Target, damage-inducible protein DinB: MTISELFLPEFEQEVASTRRTLERVPDDRFDWRPHEKSMTMGALATHVANIPSWARVVIETDAFDVIGPDGKTVRAPEVASREELLKLFEQNVEAARRAIAAASDEELAKAWALRAGEQTLFTAPRFAVLRRMVFNHLIHHRAQLGVYLRLNGIPVPSVYGPSADEA

Starting antibody Fv: VH: QVQLVQSGAEVKKPGASVKVSCKASGYTFTDLYIHWVRQAPGQGLEWMGWIRPKNGVTNYAQKVQGRVTMTADTSTSTAYMDLRSLRSDDTAVYYCARLPSRDTPSVWGQGTTVTVSS VL: DIVMTQTPLSLSVTPGQPASISCKSSQSVLQFMDTKFLYWYLQKPGQPPQLLIYEASNRASGVPDRFSGSGSGTDFTLKISRVEAEDVGIYYCMQSDLTTRTFGQGTKVEIK

Co-folded model of the target and the binder:
């Protein structure tokens, strides 16, 4: 069983749960935040929707430089509505699915690096980067988004088991 | 034998400008950033910014933003730091440096003394 | 902006005795996995700074093993197990953010 064959079923399951969570984000609460040091709901939801885009980057490049052409850190996309949020998510998921499906064990075992210009922030095998930056990262922030939904009185979807709102 | 060799000492009046050069040798100039760091007499090190010689992209420290311009000439492997509207508190030794990364040792120029006096 | 605060600002040490320098940051120093982007420099009298410790705990090439770095988050320490005459100078910590760098104010070490 290849690494791709292990990752794809998990990816599809996590995507399905994430889609259900993003579908709950209300258009009128994008600017809401639980604390001044926290992301807004819109920013967090956009971040969740953007995480799958890293799968293609990790698989199809040897490194990513967070310093953009203007000398500043590259910025994530921003969206203003649930409709735009879901479009972003589905586009990123489709690209991620194709990249994961095409990845060989040989390529996934090779080193990948996150850089800030000349500085290597970390380097690790691609499969470990996918686990950390895509799968674990998605799950982590999706859970945060679930808490944001609860705090706004919005039903929280079941994930890995029932919630107070769903069996 | 990586070296960064800087231009000589400068004496300037308030309101003038100074341009310090930093010639690199012993490595591919376009591969790495050049940082500028200054040190006023009896004071600590103050990072001023960096330039990426490959494409001229810069990032400046907030304190000098608006008064500094860093440039690079890839044909001569030379970086430049131009500080304008000089004040007496700009009196310092100015260093160019390659600051450390995992794959790259730290290398500093010899320093250029700039004195700003009326 | 991140602020790096060193203590003490000055040390006078009997030769052969240990020394310890603290560096505290106003916010957590950048870390990716186990790599902490905190650096220590020594500036000997009349010389440019030279690197001692990179990534919080790794000695630069040619640095004696009496120098060690440790710490995480906001609190970092440089230790010299036995101070020697050639260790005289000013010690700086430096943080490396994604786009900026910040030095501490320095700790002068001299022989008693």
């Amino acid at each position: 069983m290849t690494i791709s064959e292990l990752f794809l079923p998990e990816f599809e399951q996590e995507v399905a749960s994430t889609r259900r969570t993003l579908e709950r984000v209300p258009d009128d609460r994008f600017d809401w935040r639980p604390h001044e040091k926290s992301m807004t709901m819109g920013a967090l939801a956009t971040h969740v929707a953007n995480i799958p885009s890293w799968a293609r980057v990790v698989i199809e490049t040897d490194a990513f430089d967070v310093i953009g052409p203007d000398g500043k850190t590259v910025r994530a996309p921003e969206v203003a509505s649930r409709e735009e949020l879901l479009k972003l998510f589905e586009q990123n998921v489709e690209a991620a699915r194709r990249a994961i499906a095409a990845a060989s064990d040989e390529e996934l075992a090779k080193a990948w690096a996150l850089r800030a210009g000349e500085q290597t922030l970390f380097t690790a095998p691609r499969f470990a980067v996918l686990r950390r930056m895509v799968f674990n990262h998605l799950i982590h922030h999706r859970a945060q988004l679930g808490v944001y939904l609860r705090l706004n009185g919005i039903p929280v979807p079941s994930v890995y088991g029932p919630s107070a709102d769903e069996a | 034998q990586v070296q960064l060799v800087q231009s000589g000492a400068e004496v300037k009046k308030p309101g003038a400008s100074v341009k310090v050069s930093c010639k690199a040798s012993g490595y591919t100039f376009t591969d790495l950033y050049i940082h500028w760091v200054r040190q006023a007499p009896g004071q600590g090190l103050e990072w001023m910014g960096w330039i990426r010689p490959k494409n001229g992209v810069t990032n400046y420290a907030q304190k000098v933003q608006g008064r500094v311009t860093m440039t690079a000439d890839t044909s001569t492997s030379t970086a430049y730091m131009d500080l304008r509207s000089l004040r007496s508190d700009d009196t310092a030794v100015y260093y160019c440096a390659r600051l450390p990364s995992r794959d790259t040792p730290s290398v500093w120029g010899q320093g250029t003394t700039v004195t700003v006096s009326s | 902006d991140i602020v790096m605060t060193q203590t003490p600002l000055s040390l006078s040490v009997t030769p052969g005795q240990p020394a310890s320098i603290s560096c505290k940051s106003s916010q957590s120093v950048l870390q990716f996995m186990d790599t902490k982007f905190l650096y220590w420099y020594l500036q000997k009298p009349g010389q440019p700074p030279q690197l001692l410790i990179y990534e919080a705990s790794n000695r630069a090439s040619g640095v004696p093993d009496r120098f060690s770095g440790s710490g995480s988050g906001t609190d970092f320490t440089l230790k010299i197990s036995r101070v020697e005459a050639e260790d005289v100078g000013i010690y700086y910590c430096m943080q490396s953010d994604l786009t900026t760098r910040t030095f501490g104010q320095g700790t002068k070490v001299e022989i008693k």

All structures and binding outcomes here were predicted computationally, and none was measured.

## Variant 1

The first swaps were L to Y at position H:99, F to Y at L:37 and S to K at L:96. There was reason to expect much weaker binding than for the starting design, the first parent. (H: and L: mark the heavy and light chains, target residues have no prefix, and each chain is numbered sequentially.)

In the parent, L:F37 lay against Q119 and L121, L:S96 hydrogen-bonded to Q119, and H:L99 grazed E118. The variant could not be placed reliably, leaving the cause unclear.

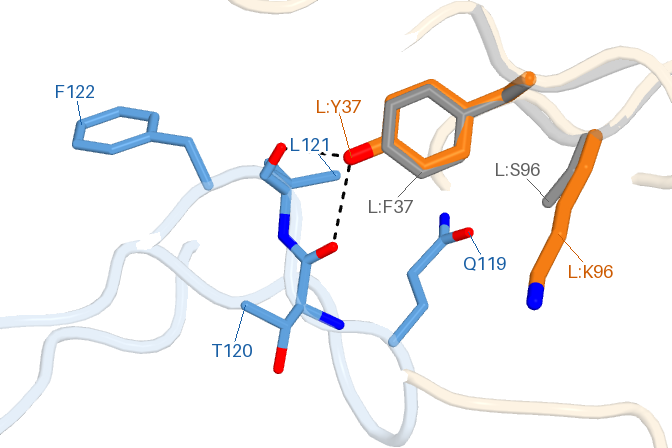
F to Y at L:37 and S to K at L:96 near Q119 and L121, with old side chains gray, new ones orange and target residues blue. In every panel, a dashed line is a polar contact in that particular model; the description keeps to bonds found in a majority of the models.

## Variant 2

Our model estimated that Y to S at position H:33, with F to Y at L:37, greatly diminished binding. H:Y33 had rested on G117 and E118 and made a backbone hydrogen bond to E118. Serine probably could not replace that packing, although no dependable complex emerged.

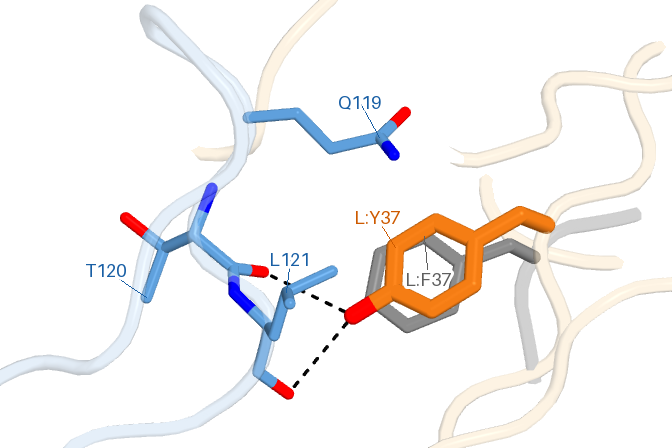
F to Y at L:37, beside Q119, T120 and L121.

## Variant 3

Bearing F to W at position L:32, S to V at L:96 and D to N at L:97, the binder was predicted to bind far less strongly. L:F32 had contacted the hydrophobic L114, L121 and F122, while L:D97 only brushed Q119. Valine lacks serine's hydroxyl and may have forfeited the Q119 hydrogen bond, but the new geometry was uncertain.

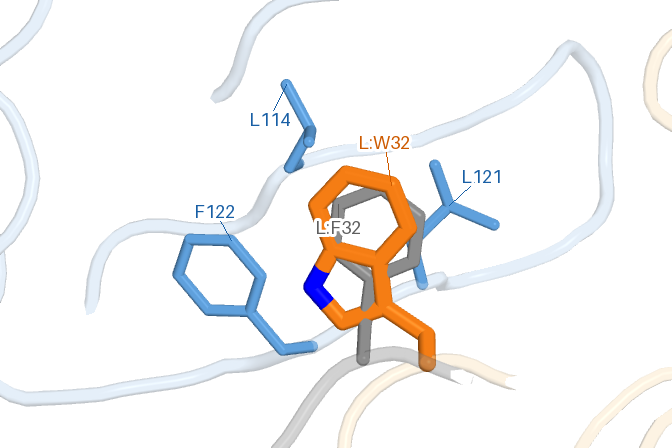
F to W at L:32, beside L114, L121 and F122.

## Variant 4

For predicted binding, combining L to H at position H:32, Q to E at L:31 and M to W at L:33 was beneficial. This variant became the parent.

Whereas L:M33 had engaged only F122, L:W33 also reached A124 and the helix residues A128 and R132. H:32 still only skimmed E118, and L:31 remained without a stable contact. The broad indole ring, suited to covering nonpolar surface, was the likeliest source of the gain, though it was not tested alone.

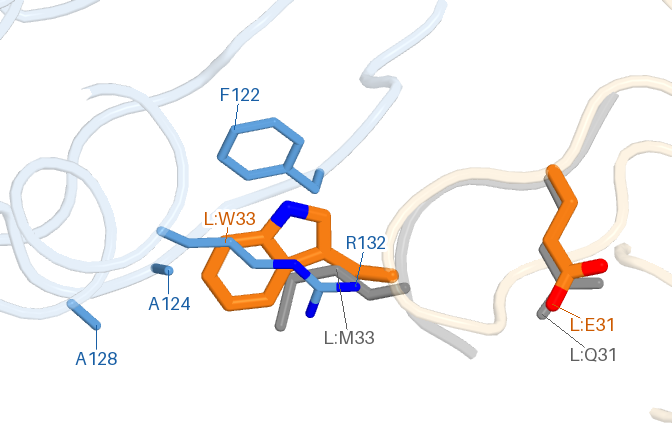
M to W at L:33 and Q to E at L:31, with F122, A124, A128 and R132.

## Variant 5

There was reason to expect that Y to R at position H:33, F to Y at L:37 and S to N at L:96 made binding much weaker. No reliable arrangement was obtained. All three original residues had contacted the stretch from G117 to L121, suggesting that its partners were sensitive to replacement.

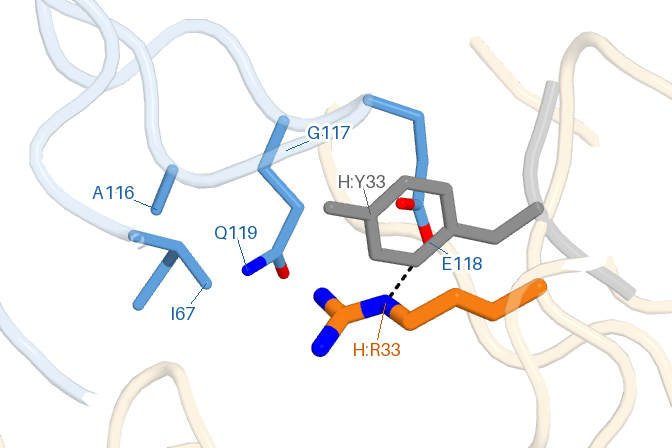
Y to R at H:33, near I67, G117 and E118.

## Variant 6

Our model estimated that H to R at position H:35, L to H at H:99 and W to E at L:33 sharply diminished binding. H:R35 replaced a hydrogen bond to E118 with a salt bridge, H:H99 bonded to the E118 backbone, and L:E33 paired with R132. However, the tryptophan's contacts with F122, A124 and A128 disappeared, as did the H:Y33 backbone bond to E118 and the H:R52 salt bridge with D65. The new polar contacts apparently could not compensate.

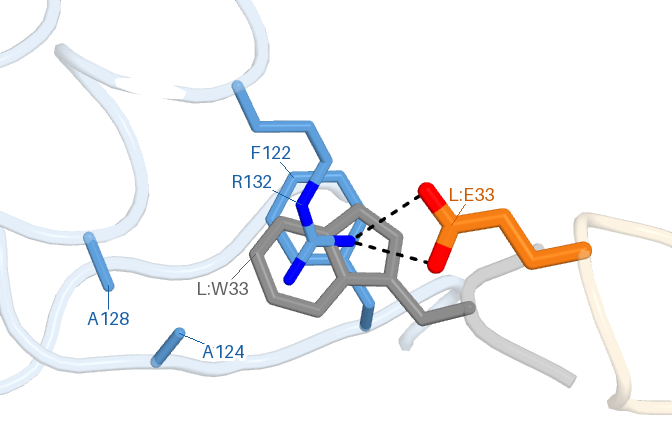
W to E at L:33, with F122, A124, A128 and R132.

## Variant 7

Bearing Y to R at position H:33, W to Q at H:50 and W to Y at L:33, the binder was expected to bind far less strongly. H:W50 had lain against I67 and G71 in a target loop. Removing or shrinking three aromatic side chains plausibly cost too much packing, but no trustworthy structure was available to check.

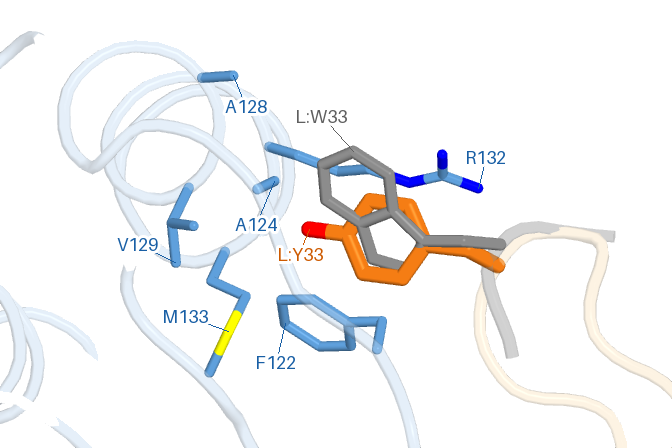
W to Y at L:33 near F122, A128 and R132, with the variant superimposed on the parent's pose.

## Variant 8

For modelled binding, S to D at position H:101 with D to G at H:103 was beneficial, and both swaps were carried forward.

H:S101 had only grazed E118 and Q119. Aspartate formed a salt bridge with R115, settled against Q119 and T120, and hydrogen-bonded to both the backbone and side chain of T120. H:R102 also gained contact with T120, while H:W50 lost G71. Since H:103 had no stable contact before or after, the short carboxylate was the more direct explanation, although glycine may have helped the loop adjust.

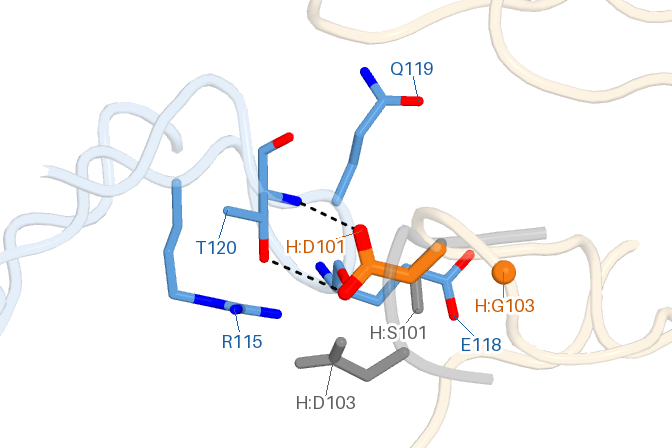
S to D at H:101 and D to G at H:103, with R115, Q119 and T120.

## Variant 9

There was reason to expect that Y to T at position H:33, V to A at H:57 and D to Y at H:101 made binding weaker. H:Y101 leaned on E118, giving up the links to R115 and T120. H:T33 hydrogen-bonded to E118 but lacked the ring's packing, and H:H35 lost its bond to E118. H:57 stayed marginal. These losses seemingly outweighed new contacts elsewhere with I67 and G71.

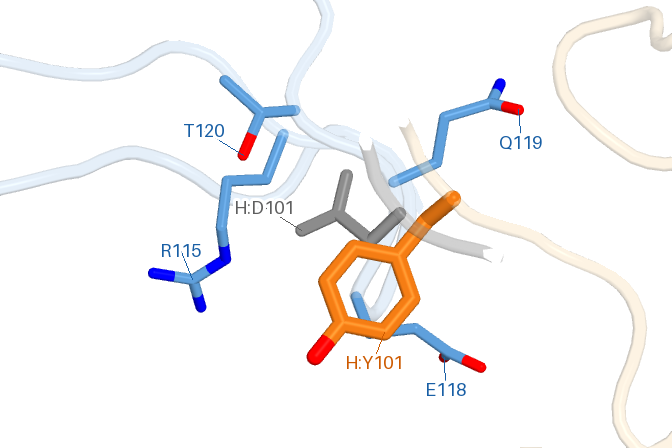
D to Y at H:101, near R115, E118 and T120.

## Variant 10

Our model estimated that T to H at position H:58, D to E at H:101 and R to F at H:102 greatly diminished binding. H:58 remained peripheral, and H:F102 kept the contact with T120. Glutamate preserved the charge yet lay against E118 without bonding to R115 or T120, suggesting that side-chain length mattered at H:101.

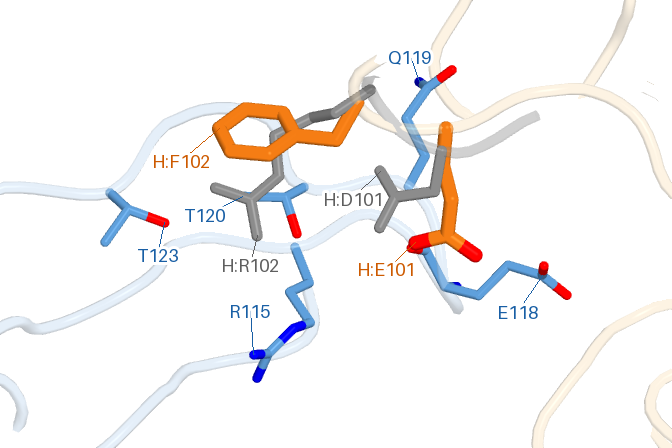
D to E at H:101 and R to F at H:102, with R115, E118 and T120.

## Variant 11

Bearing D to Q at position H:101, F to L at L:32 and D to L at L:97, the binder was predicted to bind much less strongly. Glutamine traded aspartate's polar network for contact with E118, and H:R102 lost T120. L:L32 retained L121 but not L114 or F122, while L:97 stayed marginal. Either set of losses could have contributed.

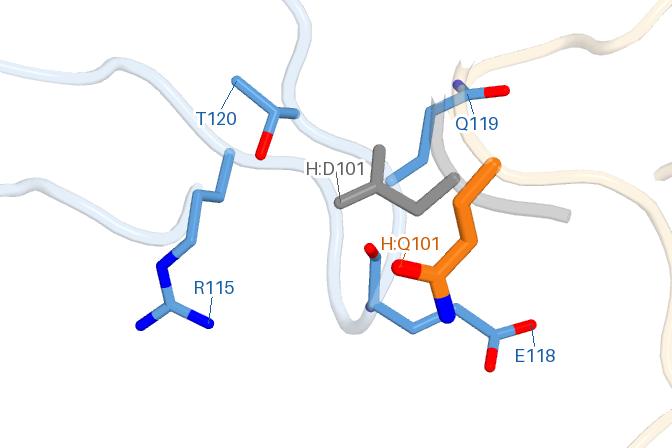
D to Q at H:101, near R115, E118 and T120.

## Variant 12

For computed binding, combining D to S at position H:101, W to F at L:33 and N to K at L:58 was harmful. The restored serine merely brushed E118. The smaller L:F33 ring kept F122 and R132 but missed A124 and V129, which tryptophan reached in this parent. Neither residue at L:58 engaged the target steadily, pointing to the other two swaps.

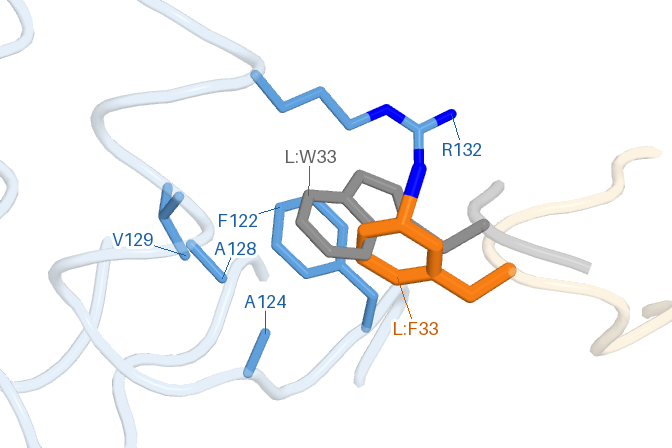
W to F at L:33, with F122, A124, V129 and R132.

## Variant 13

There was reason to expect that D to W at position H:101, F to L at L:32 and L to V at L:98 made binding far weaker. L:L98 had contacted T73 and L121. Shortening it and removing the H:101 carboxylate were both plausible costs, but the variant's placement was too uncertain to interpret.

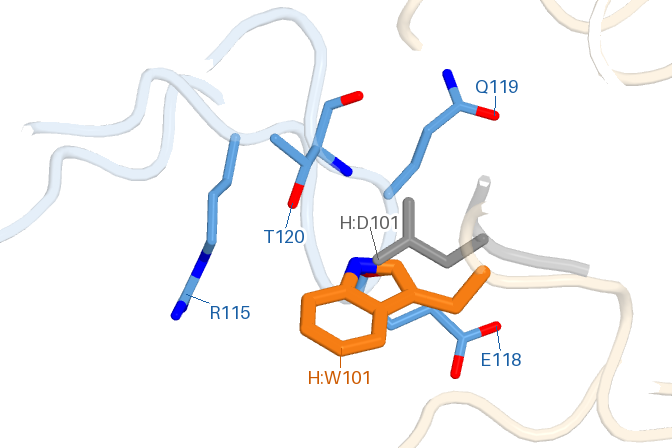
D to W at H:101, near R115, E118 and T120.

## Variant 14

Our model estimated that H to E at position H:35, with T to K at H:58, diminished binding. H:E35 lost histidine's hydrogen bond to E118, possibly because the two carboxylates repelled each other, and H:D101 no longer packed against T120. Lysine, like threonine, only skimmed D70 and G71.

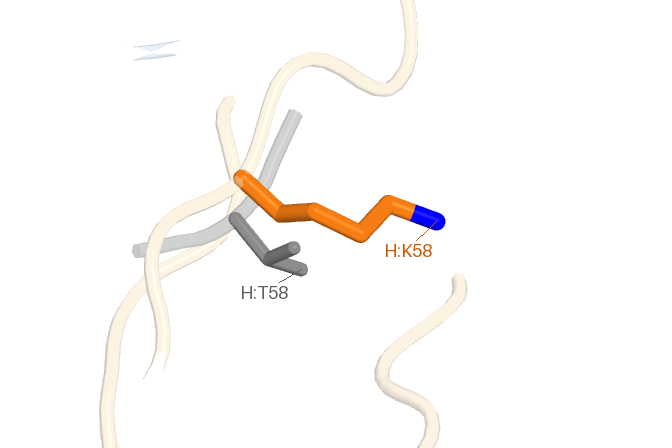
T to K at H:58, with no target residue close enough to draw.

## Variant 15

Bearing R to N at position H:52, L to F at H:99 and F to I at L:32, the binder was predicted to bind more strongly, and the swaps were kept.

H:N52 gave up the salt bridge with D65, H:F99 still only grazed E118, and L:I32 held L121 and F122 but lost L114. The one gain was H:V57 settling against P69, so the contacts did not readily explain the improvement.

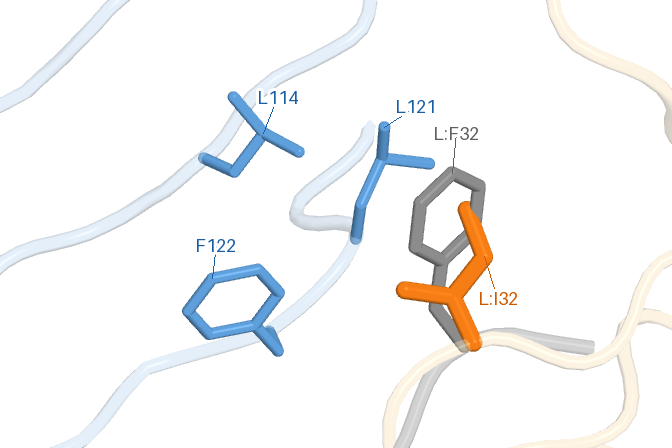
F to I at L:32, beside L114, L121 and F122.

## Final design and target preferences

Variant 15 was the best overall, combining the swaps of variants 4, 8 and 15. Its complex was modelled with confidence, and its predicted binding was far better than the starting design's.

Final sequence: VH: QVQLVQSGAEVKKPGASVKVSCKASGYTFTDHYIHWVRQAPGQGLEWMGWINPKNGVTNYAQKVQGRVTMTADTSTSTAYMDLRSLRSDDTAVYYCARFPDRGTPSVWGQGTTVTVSS VL: DIVMTQTPLSLSVTPGQPASISCKSSQSVLEIWDTKFLYWYLQKPGQPPQLLIYEASNRASGVPDRFSGSGSGTDFTLKISRVEAEDVGIYYCMQSDLTTRTFGQGTKVEIK

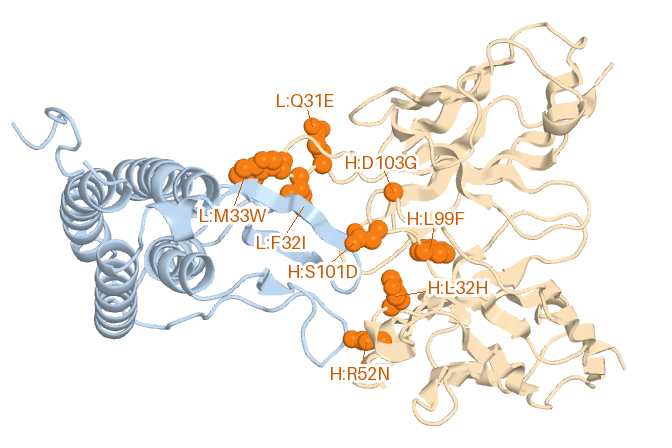
The final complex, with the target pale blue, the binder pale orange and side chains that differ from the start as orange spheres.

The predictions favored a binder that gripped G117 to F122 and extended onto the nearby helix. On the polar side, they favored aspartate at H:101 for hydrogen bonds to T120, although its R115 salt bridge was not evident in the final complex. E118 was held by H:Y33, H:H35 and a salt bridge from L:R101, and Q119 by the small, polar L:S96. On the nonpolar side, they favored tryptophan at L:33 to span F122 and the helix, with hydrophobic L:I32, L:F37 and L:L98 around L121. H:W50 and H:V57 covered the target loop at G71 and P69, whereas the D65 salt bridge appeared dispensable.

The predictions disfavored variants that replaced H:D101, even with glutamate, shrank or charged L:W33, replaced H:Y33 or L:S96, put arginine or glutamate at H:35, or added a hydroxyl to L:F37. Because every variant combined swaps, these preferences for individual positions remained inferences.